# Nanobody substitutions against a CMP/dCMP-type deaminase domain-containing protein

Target, a CMP/dCMP-type deaminase domain-containing protein: MNLIRLAIRQAVRSQCRHRVGAVLAAGSRVVVASSNKYRNSPLIDHRNSTFHAEDAALRRARGAPVSMVFVARVNAACVPMLARPCPRCVDRLSQAGVLRAYYTAGPNTVEVLEIPPLRSRTGSA

Starting nanobody, numbered sequentially: EVQLVESGGGLVQPGGSLRLSCAASGRTSSINQMAWFRQAPGQEREFVAGIDLGININLYADSVRGRFTNSRDNSKNTLYLQMNSLRAEDTAVYYCAATTKSGIDDIPRASNYDYWGQGTLVTVSS

This is the structural model for those sequences.
């Protein structure tokens, strides 16, 4: 599980209140590794700015092909905690072609979510 | 030269519990990852739960989260799967699998596993 460990290292580097890291991969190849960031420097809202690790990683990927994401969250002691992607992030990951999301669910626990292909999710597009 | 033997399958009512065991023997010190897979009739083998032994991380399919728990007895080289709140869709043959490969990130992929047990049947029925 090298890529979930990389995501944890990204979360540890975050300076946000909720420390989240994400790794986008194509098969076993790392495409992007990123952490959540404040949205802009003069307006820092600790409650709203911190859950963009998946989004930051997707923006940095700039449309490169990806198939998997590894998402991690850590507490102040750098201990992994639940990082299940929210529905909006799942939609964005699906639109980018991500088929599987691995996320921390506790100190020694990871969960895997299968993401249906975009065609399945929209039904009409 | 790793051998895996599953046990603990059986018939159980919906909502019930069952604990599966996977006893490993042979060159057990070379095992880097172990997993449980299951296969229902007419379906593909699917990942249920796994463990990366080098970093002691448990992995679960989303479909079993909160219901199934891995545990390990290091002294007995045995992996356990505690299955709670069982449902009819959990009915399957459960297989224990192991690999000596390192650096695997796609844990749910069955082709990553070199050694397989013979399976134990779990039937969830009223």
């Amino acid at each position: 599980m090298n890529l979930i460990r990389l995501a944890i290292r990204q979360a540890v580097r975050s300076q946000c209140r909720h420390r989240v890291g994400a790794v986008l991969a194509a098969g076993s190849r790392v495409v992007v590794a990123s952490s959540n960031k404040y949205r802009n420097s003069p307006l820092i809202d600790h409650r709203n700015s911190t859950f963009h690790a998946e989004d930051a990683a997707l923006r940095r990927a700039r449309g490169a092909p990806v198939s998997m994401v590894f998402v991690a969250r850590v507490n102040a002691a750098c201990v992994p905690m639940l990082a299940r992607p929210c529905p909006r992030c799942v939609d964005r990951l699906s639109q980018a072609g991500v088929l599987r999301a691995y996320y921390t669910a506790g100190p020694n626990t990871v969960e895997v979510l299968e993401i249906p292909p975009l065609r399945s999710r929209t039904g009409s597009a | 030269e790793v051998q895996l033997v599953e046990s603990g399958g059986g018939l159980v009512q919906p909502g019930g519990s069952l604990r599966l065991s996977c006893a490993a023997s042979g060159r057990t010190s070379s095992i880097n990852q172990m997993a449980w897979f299951r296969q229902a009739p007419g379906q593909e083998r699917e990942f249920v739960a796994g463990i990366d032994l080098g970093i002691n991380i448990n992995l679960y399919a989303d479909s079993v989260r909160g219901r199934f728990t891995n545990s390990r007895d290091n002294s007995k080289n045995t992996l356990y799967l505690q299955m709670n709140s069982l449902r009819a869709e959990d009915t399957a043959v459960y297989y224990c699998a192991a690999t000596t490969k390192s650096g695997i990130d796609d844990i749910p992929r069955a082709s990553n596993y070199d050694y397989w047990g013979q399976g134990t049947l779990v039937t969830v029925s009223s």

The structures are predicted, and every binding outcome is computed from them rather than measured.

## p.Ile55Val + p.Asp105Trp + p.Asp106Ile

Q: The binder's Ile55 grazes target Met1 and Arg5. In CDR3, Asp105 hydrogen-bonds to the target's N-terminal backbone, while Asp106 pairs with Arg100 and bonds to Tyr102. What happens with hydrophobic replacements?

A: The variant comes out far behind in the prediction, with no reliable pose. Losing the aspartates' polar bonds is a plausible cause, though no substitution is isolated.

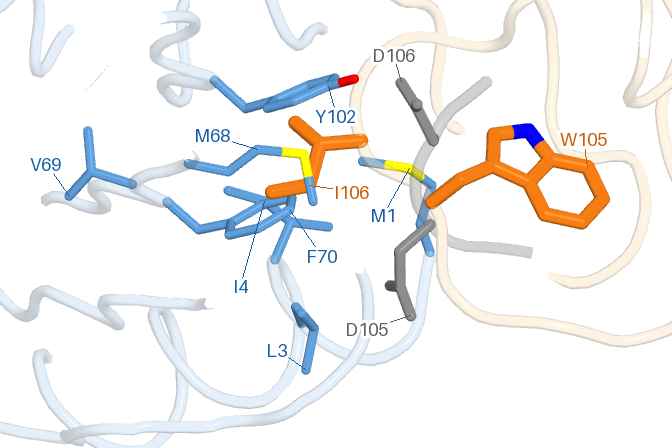
p.Asp105Trp + p.Asp106Ile overlaid on the baseline pose near target Leu3, Met68 and Tyr102, with old side chains gray, new ones orange and target residues blue. Here and below, any dashes link polar atoms that lie close in one sampled model; some don't hold up in repeat predictions, and the text doesn't count them.

## p.Asn56Val + p.Asn58Asp

Q: In CDR2, Asn56 brushes target Asn108, and Asn58 pairs backbone to backbone with Asn108 and Val110. How do valine and aspartate fare?

A: The modelled interface deteriorates sharply, leaving no dependable pose. Either substitution might disturb the loop that presents this backbone.

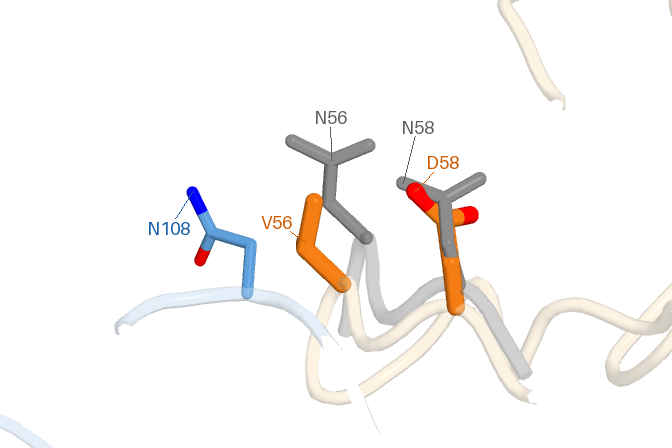
p.Asn56Val + p.Asn58Asp beside target Asn108.

## p.Gln33Ala + p.Leu53Phe + p.Asn58Ser

Q: Gln33 in CDR1 skims target Met1, Leu53 in CDR2 has no lasting contact, and Asn58 supplies the backbone pairing. What does changing them together do?

A: It is predicted to improve binding, and the variant becomes the baseline. Ser58 keeps the pairing, while Ala33 and Phe53 make no persistent contact. Binder Ile55 now packs against Met1 and Asp106 against Arg100, so the benefit may be indirect.

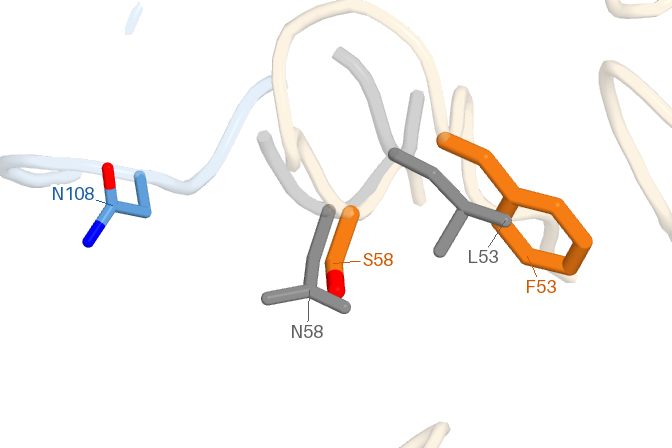
p.Leu53Phe + p.Asn58Ser with target Asn108.

## p.Asp52Lys

Q: Asp52 in CDR2 rests against target Met1 and hydrogen-bonds to its backbone. What follows from reversing the charge?

A: The variant falls far behind in the prediction. Lys52 still touches Met1 but loses the bond, and CDR3 loses bonds to Met1 and Leu3. Lysine probably suits the positively charged amino terminus poorly.

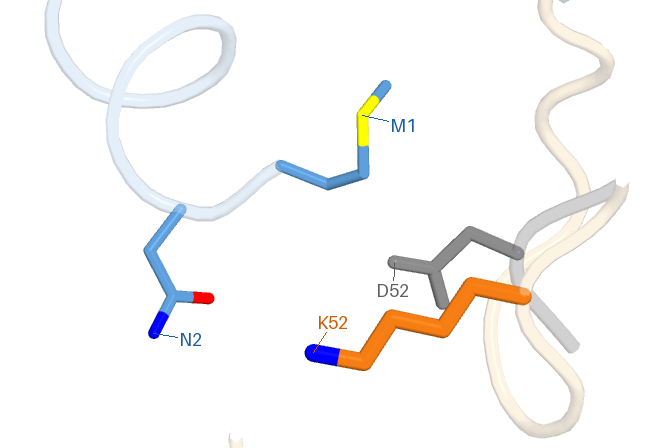
p.Asp52Lys beside target Met1 and Asn2.

## p.Pro108Val

Q: The binder's Pro108, in CDR3, lies against target Arg100, Tyr102 and Val112. How does valine compare?

A: The modelled interface improves, making this the new baseline. Val108 packs on Tyr102, and binder Leu59 gains contact with Glu111 and Val112. Replacing proline frees a backbone NH and loosens the loop, which may help it settle.

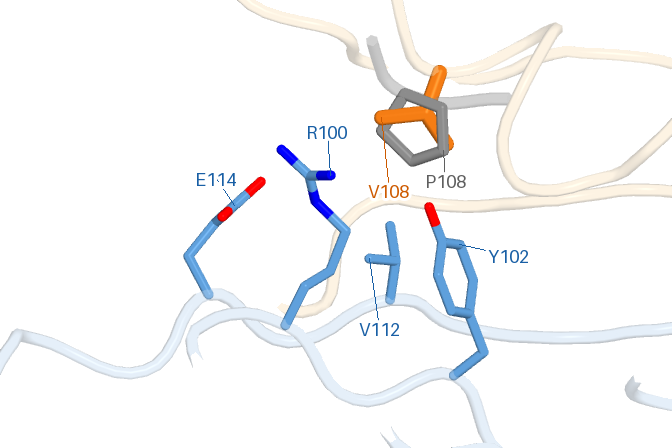
p.Pro108Val among target Arg100, Tyr102 and Val112.

## p.Leu59Tyr + p.Ile104Val

Q: Leu59 in CDR2 covers target Tyr102 and Val110 through Val112, while Ile104 in CDR3 meets Ile4, Tyr102 and Val110. What if the first grows and the second shrinks?

A: The pair comes out ahead in the prediction and is carried forward. Tyr59 packs against Tyr102 and Val110, Val104 only grazes Asn2, and binder Asp105 bonds to the Leu3 backbone. The ring may fill space that Ile104 vacates, but the two effects cannot be separated.

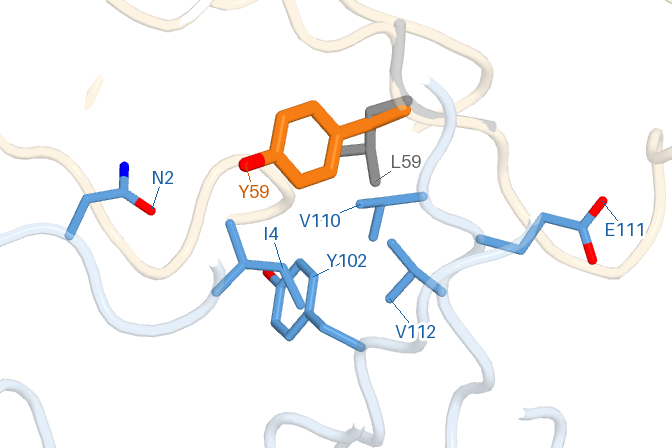
p.Leu59Tyr near target Tyr102 and Val110.

## p.Ile57Leu + p.Tyr59Asp

Q: Ile57 in CDR2 sits on target Val110, and Tyr59 on Val110 and Tyr102. What do an isomer and an acid do here?

A: They are predicted to impair binding severely, and no convincing pose emerges. Placing a charge on this largely hydrophobic strand surface is the likelier problem.

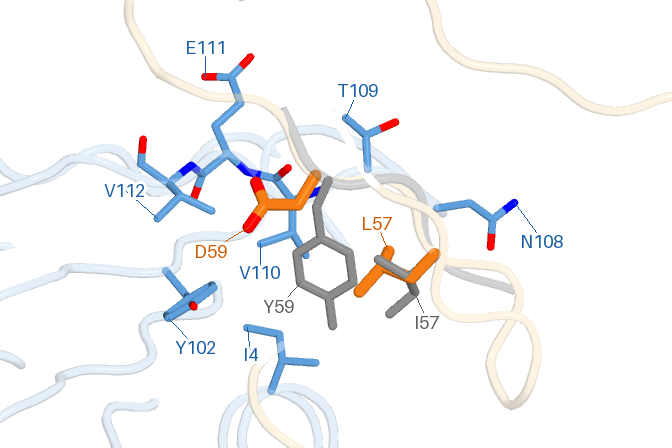
p.Ile57Leu + p.Tyr59Asp overlaid on the baseline pose near target Tyr102 and Val110.

## p.Ser58Asn + p.Tyr59Asp

Q: Ser58 pairs with the backbone of target Asn108 and Val110, next to Tyr59 on its patch. How does aspartate at 59 fare alongside the original asparagine?

A: This variant also lands far behind in the prediction, without a trustworthy pose. Asn58 was compatible with the starting complex, so suspicion falls on Asp59.

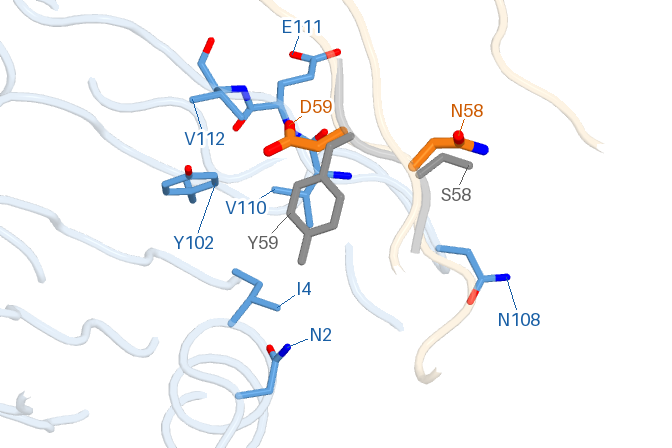
p.Ser58Asn + p.Tyr59Asp overlaid on the baseline pose near target Tyr102, Asn108 and Val110.

## p.Asp105Glu

Q: Asp105 touches target Leu3 and hydrogen-bonds to its backbone. Does a longer acid matter?

A: Predicted binding is about the same, and the baseline stays. Glu105 keeps those interactions and also reaches Asn2, suggesting room for extra length.

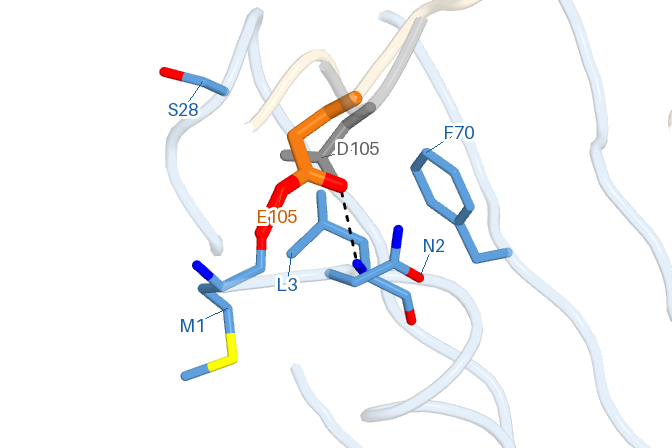
p.Asp105Glu beside target Asn2 and Leu3.

## p.Asn56Thr + p.Tyr59Ile + p.Asp106Ile

Q: Asn56 skims target Asn108, Tyr59 covers Tyr102 and Val110, and Asp106 bonds to Arg100 and Tyr102. What do branched side chains bring?

A: The modelled interface deteriorates. Thr56 remains peripheral, Ile59 only brushes Val110 and Val112, and Ile106 has no lasting contact. Thinner packing and the missing salt bridge probably both contribute.

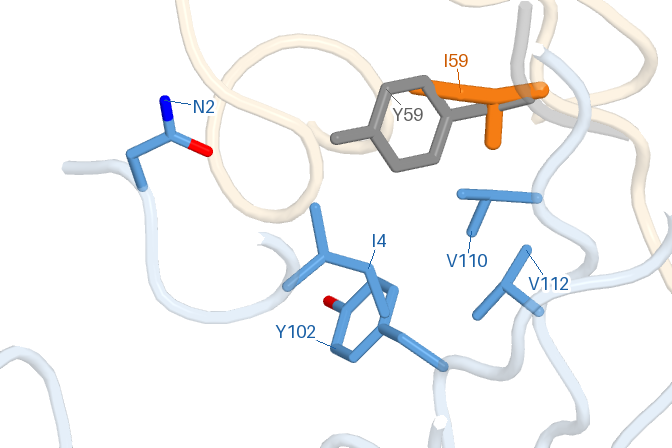
p.Tyr59Ile near target Tyr102, Val110 and Val112.

## p.Ile55Gln + p.Ile107Trp + p.Arg109Asp

Q: Ile55 leans on target Arg5. In CDR3, the Ile107 backbone bonds to Tyr102, and Arg109 lies near the like-charged Arg100. What comes of replacing all three?

A: The prediction is essentially level, so none is kept. Gln55 hydrogen-bonds to Arg5, Trp107 adds packing on Tyr102, and Asp109 makes no steady contact. Binder Val108 loses its packing on Tyr102, so gains and losses may cancel.

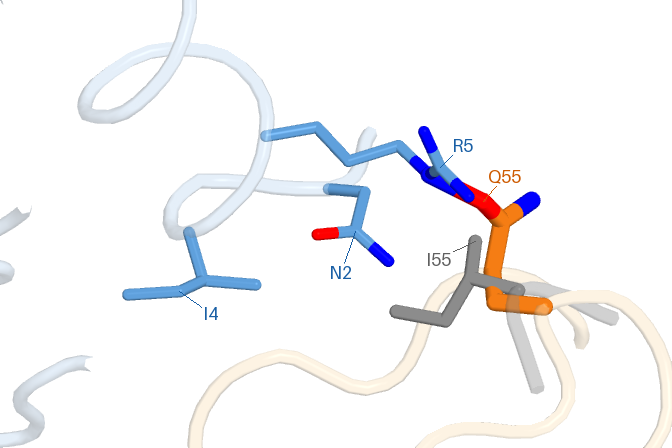
p.Ile55Gln beside target Arg5.

## p.Asn56Ser + p.Ser58Val

Q: Asn56 lightly touches target Asn108, and Ser58 pairs with Asn108 and Val110. What do serine and valine change?

A: The modelled interface holds steady, and the baseline is retained. Ser56 stays marginal and Val58 preserves the pairing, as expected for bonds made by the backbone.

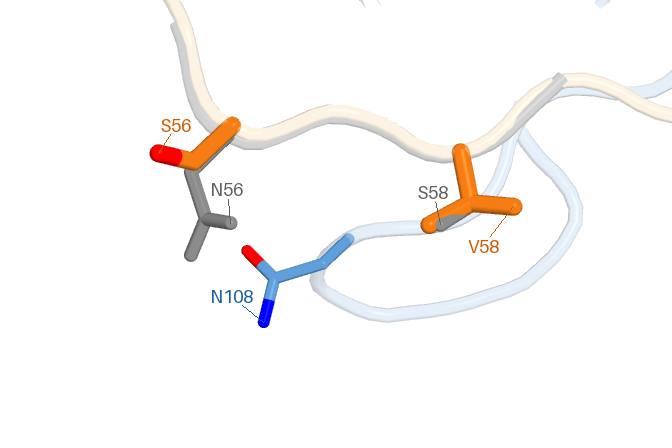
p.Asn56Ser + p.Ser58Val beside target Asn108.

## p.Ser58Arg + p.Tyr59Phe + p.Val108Asp

Q: Ser58 pairs with the target's backbone, Tyr59 covers Tyr102 and Val110, and binder Val108 contacts Arg100, Tyr102 and Val112. What is the effect of adding two charges and removing a hydroxyl?

A: The combination is predicted to impair binding greatly. Arg58 keeps the pairing, but Phe59 exchanges Tyr102 for Val112. Asp108 bonds to Arg100 and Tyr102, while binder Asp106 loses those very bonds. The acids may compete, although the other substitutions could share the blame.

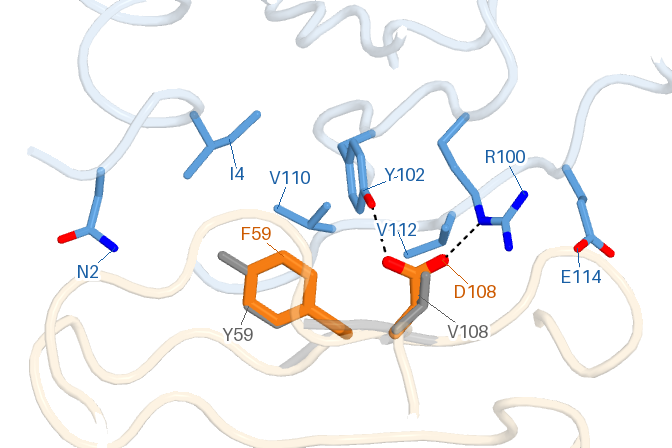
p.Tyr59Phe + p.Val108Asp near target Arg100, Tyr102 and Val112.

## p.Asp105Thr

Q: Asp105 holds target Leu3 through packing and a bond to its backbone. What does a small neutral residue do?

A: Predicted binding hardly moves, leaving the baseline in place. Thr105 lacks the bond but packs against Leu3 and Ser28, so the acid appears dispensable here.

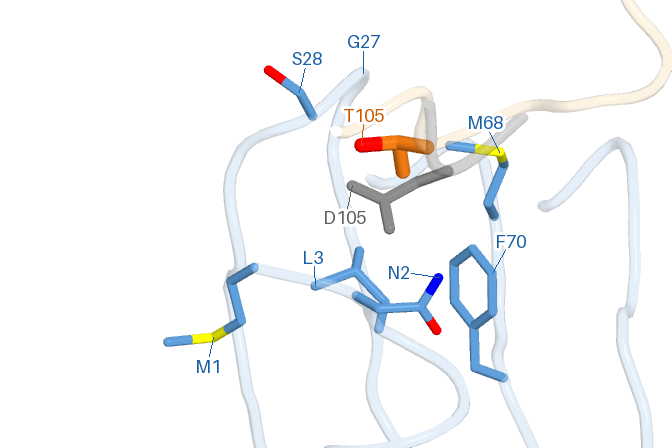
p.Asp105Thr near target Leu3 and Ser28.

## p.Tyr59Leu + p.Asp106Thr + p.Val108Pro

Q: Tyr59, Asp106 and Val108 all meet target Tyr102, and the latter two also contact Arg100. What happens when 59 and 108 revert and 106 becomes threonine?

A: The variant comes out behind in the prediction. Leu59 contacts Val110 through Val112 but not Tyr102, Thr106 makes no stable contact, and Pro108 packs on Tyr102 without valine's backbone bond. A looser hold around Tyr102 and Arg100 is the likely cost.

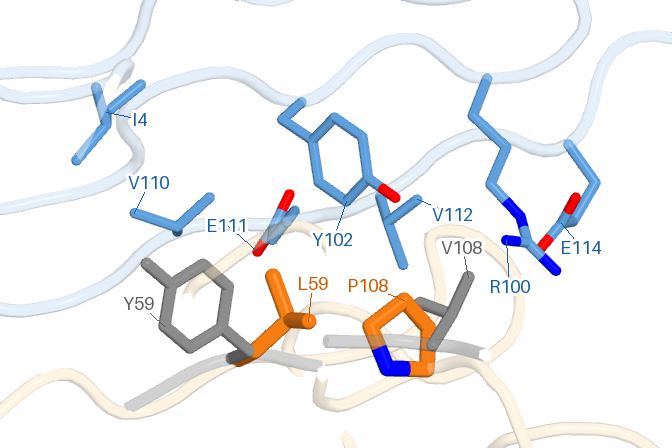
p.Tyr59Leu + p.Val108Pro near target Arg100, Tyr102 and Val112.

## What this target wants from a binder

The best design carries p.Gln33Ala + p.Leu53Phe + p.Asn58Ser + p.Leu59Tyr + p.Ile104Val + p.Pro108Val. It comes out far ahead of the start in the prediction, with a confidently modelled interface.

Its sequence: EVQLVESGGGLVQPGGSLRLSCAASGRTSSINAMAWFRQAPGQEREFVAGIDFGINISYYADSVRGRFTNSRDNSKNTLYLQMNSLRAEDTAVYYCAATTKSGVDDIVRASNYDYWGQGTLVTVSS

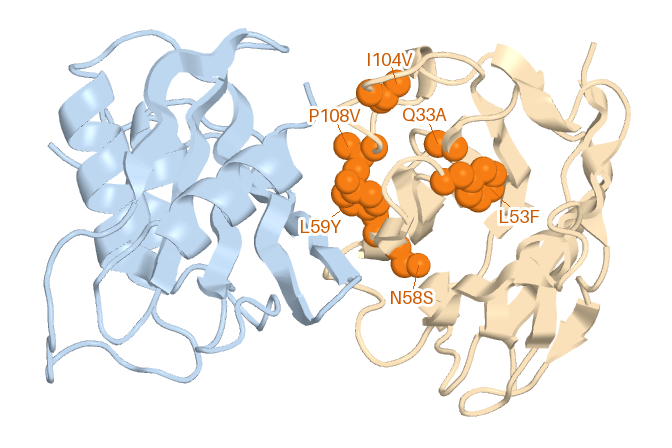
The final complex, with the target pale blue, the binder pale orange and side chains that differ from the start as orange spheres.

The predictions favor backbone pairing from binder Ser58, Tyr60 and Asp62 along target Asn108, Val110 and Val112. Framework Asp62, never varied, also forms a salt bridge with Arg84. Position 58 accommodates serine, asparagine or valine.

Around target Tyr102 and Val110, they favor hydrophobic packing from Ile57, Tyr59 (introduced with Val104) and valine rather than proline at 108. They also favor Asp106 facing Arg100 and Tyr102: every variant replacing it falls behind, though always with other substitutions. Position 105 is more permissive, accepting aspartate, glutamate or threonine.

The models argue against lysine at 52 and aspartate at 59 and, less conclusively, against aspartate at 58 or 108 and tryptophan at 105.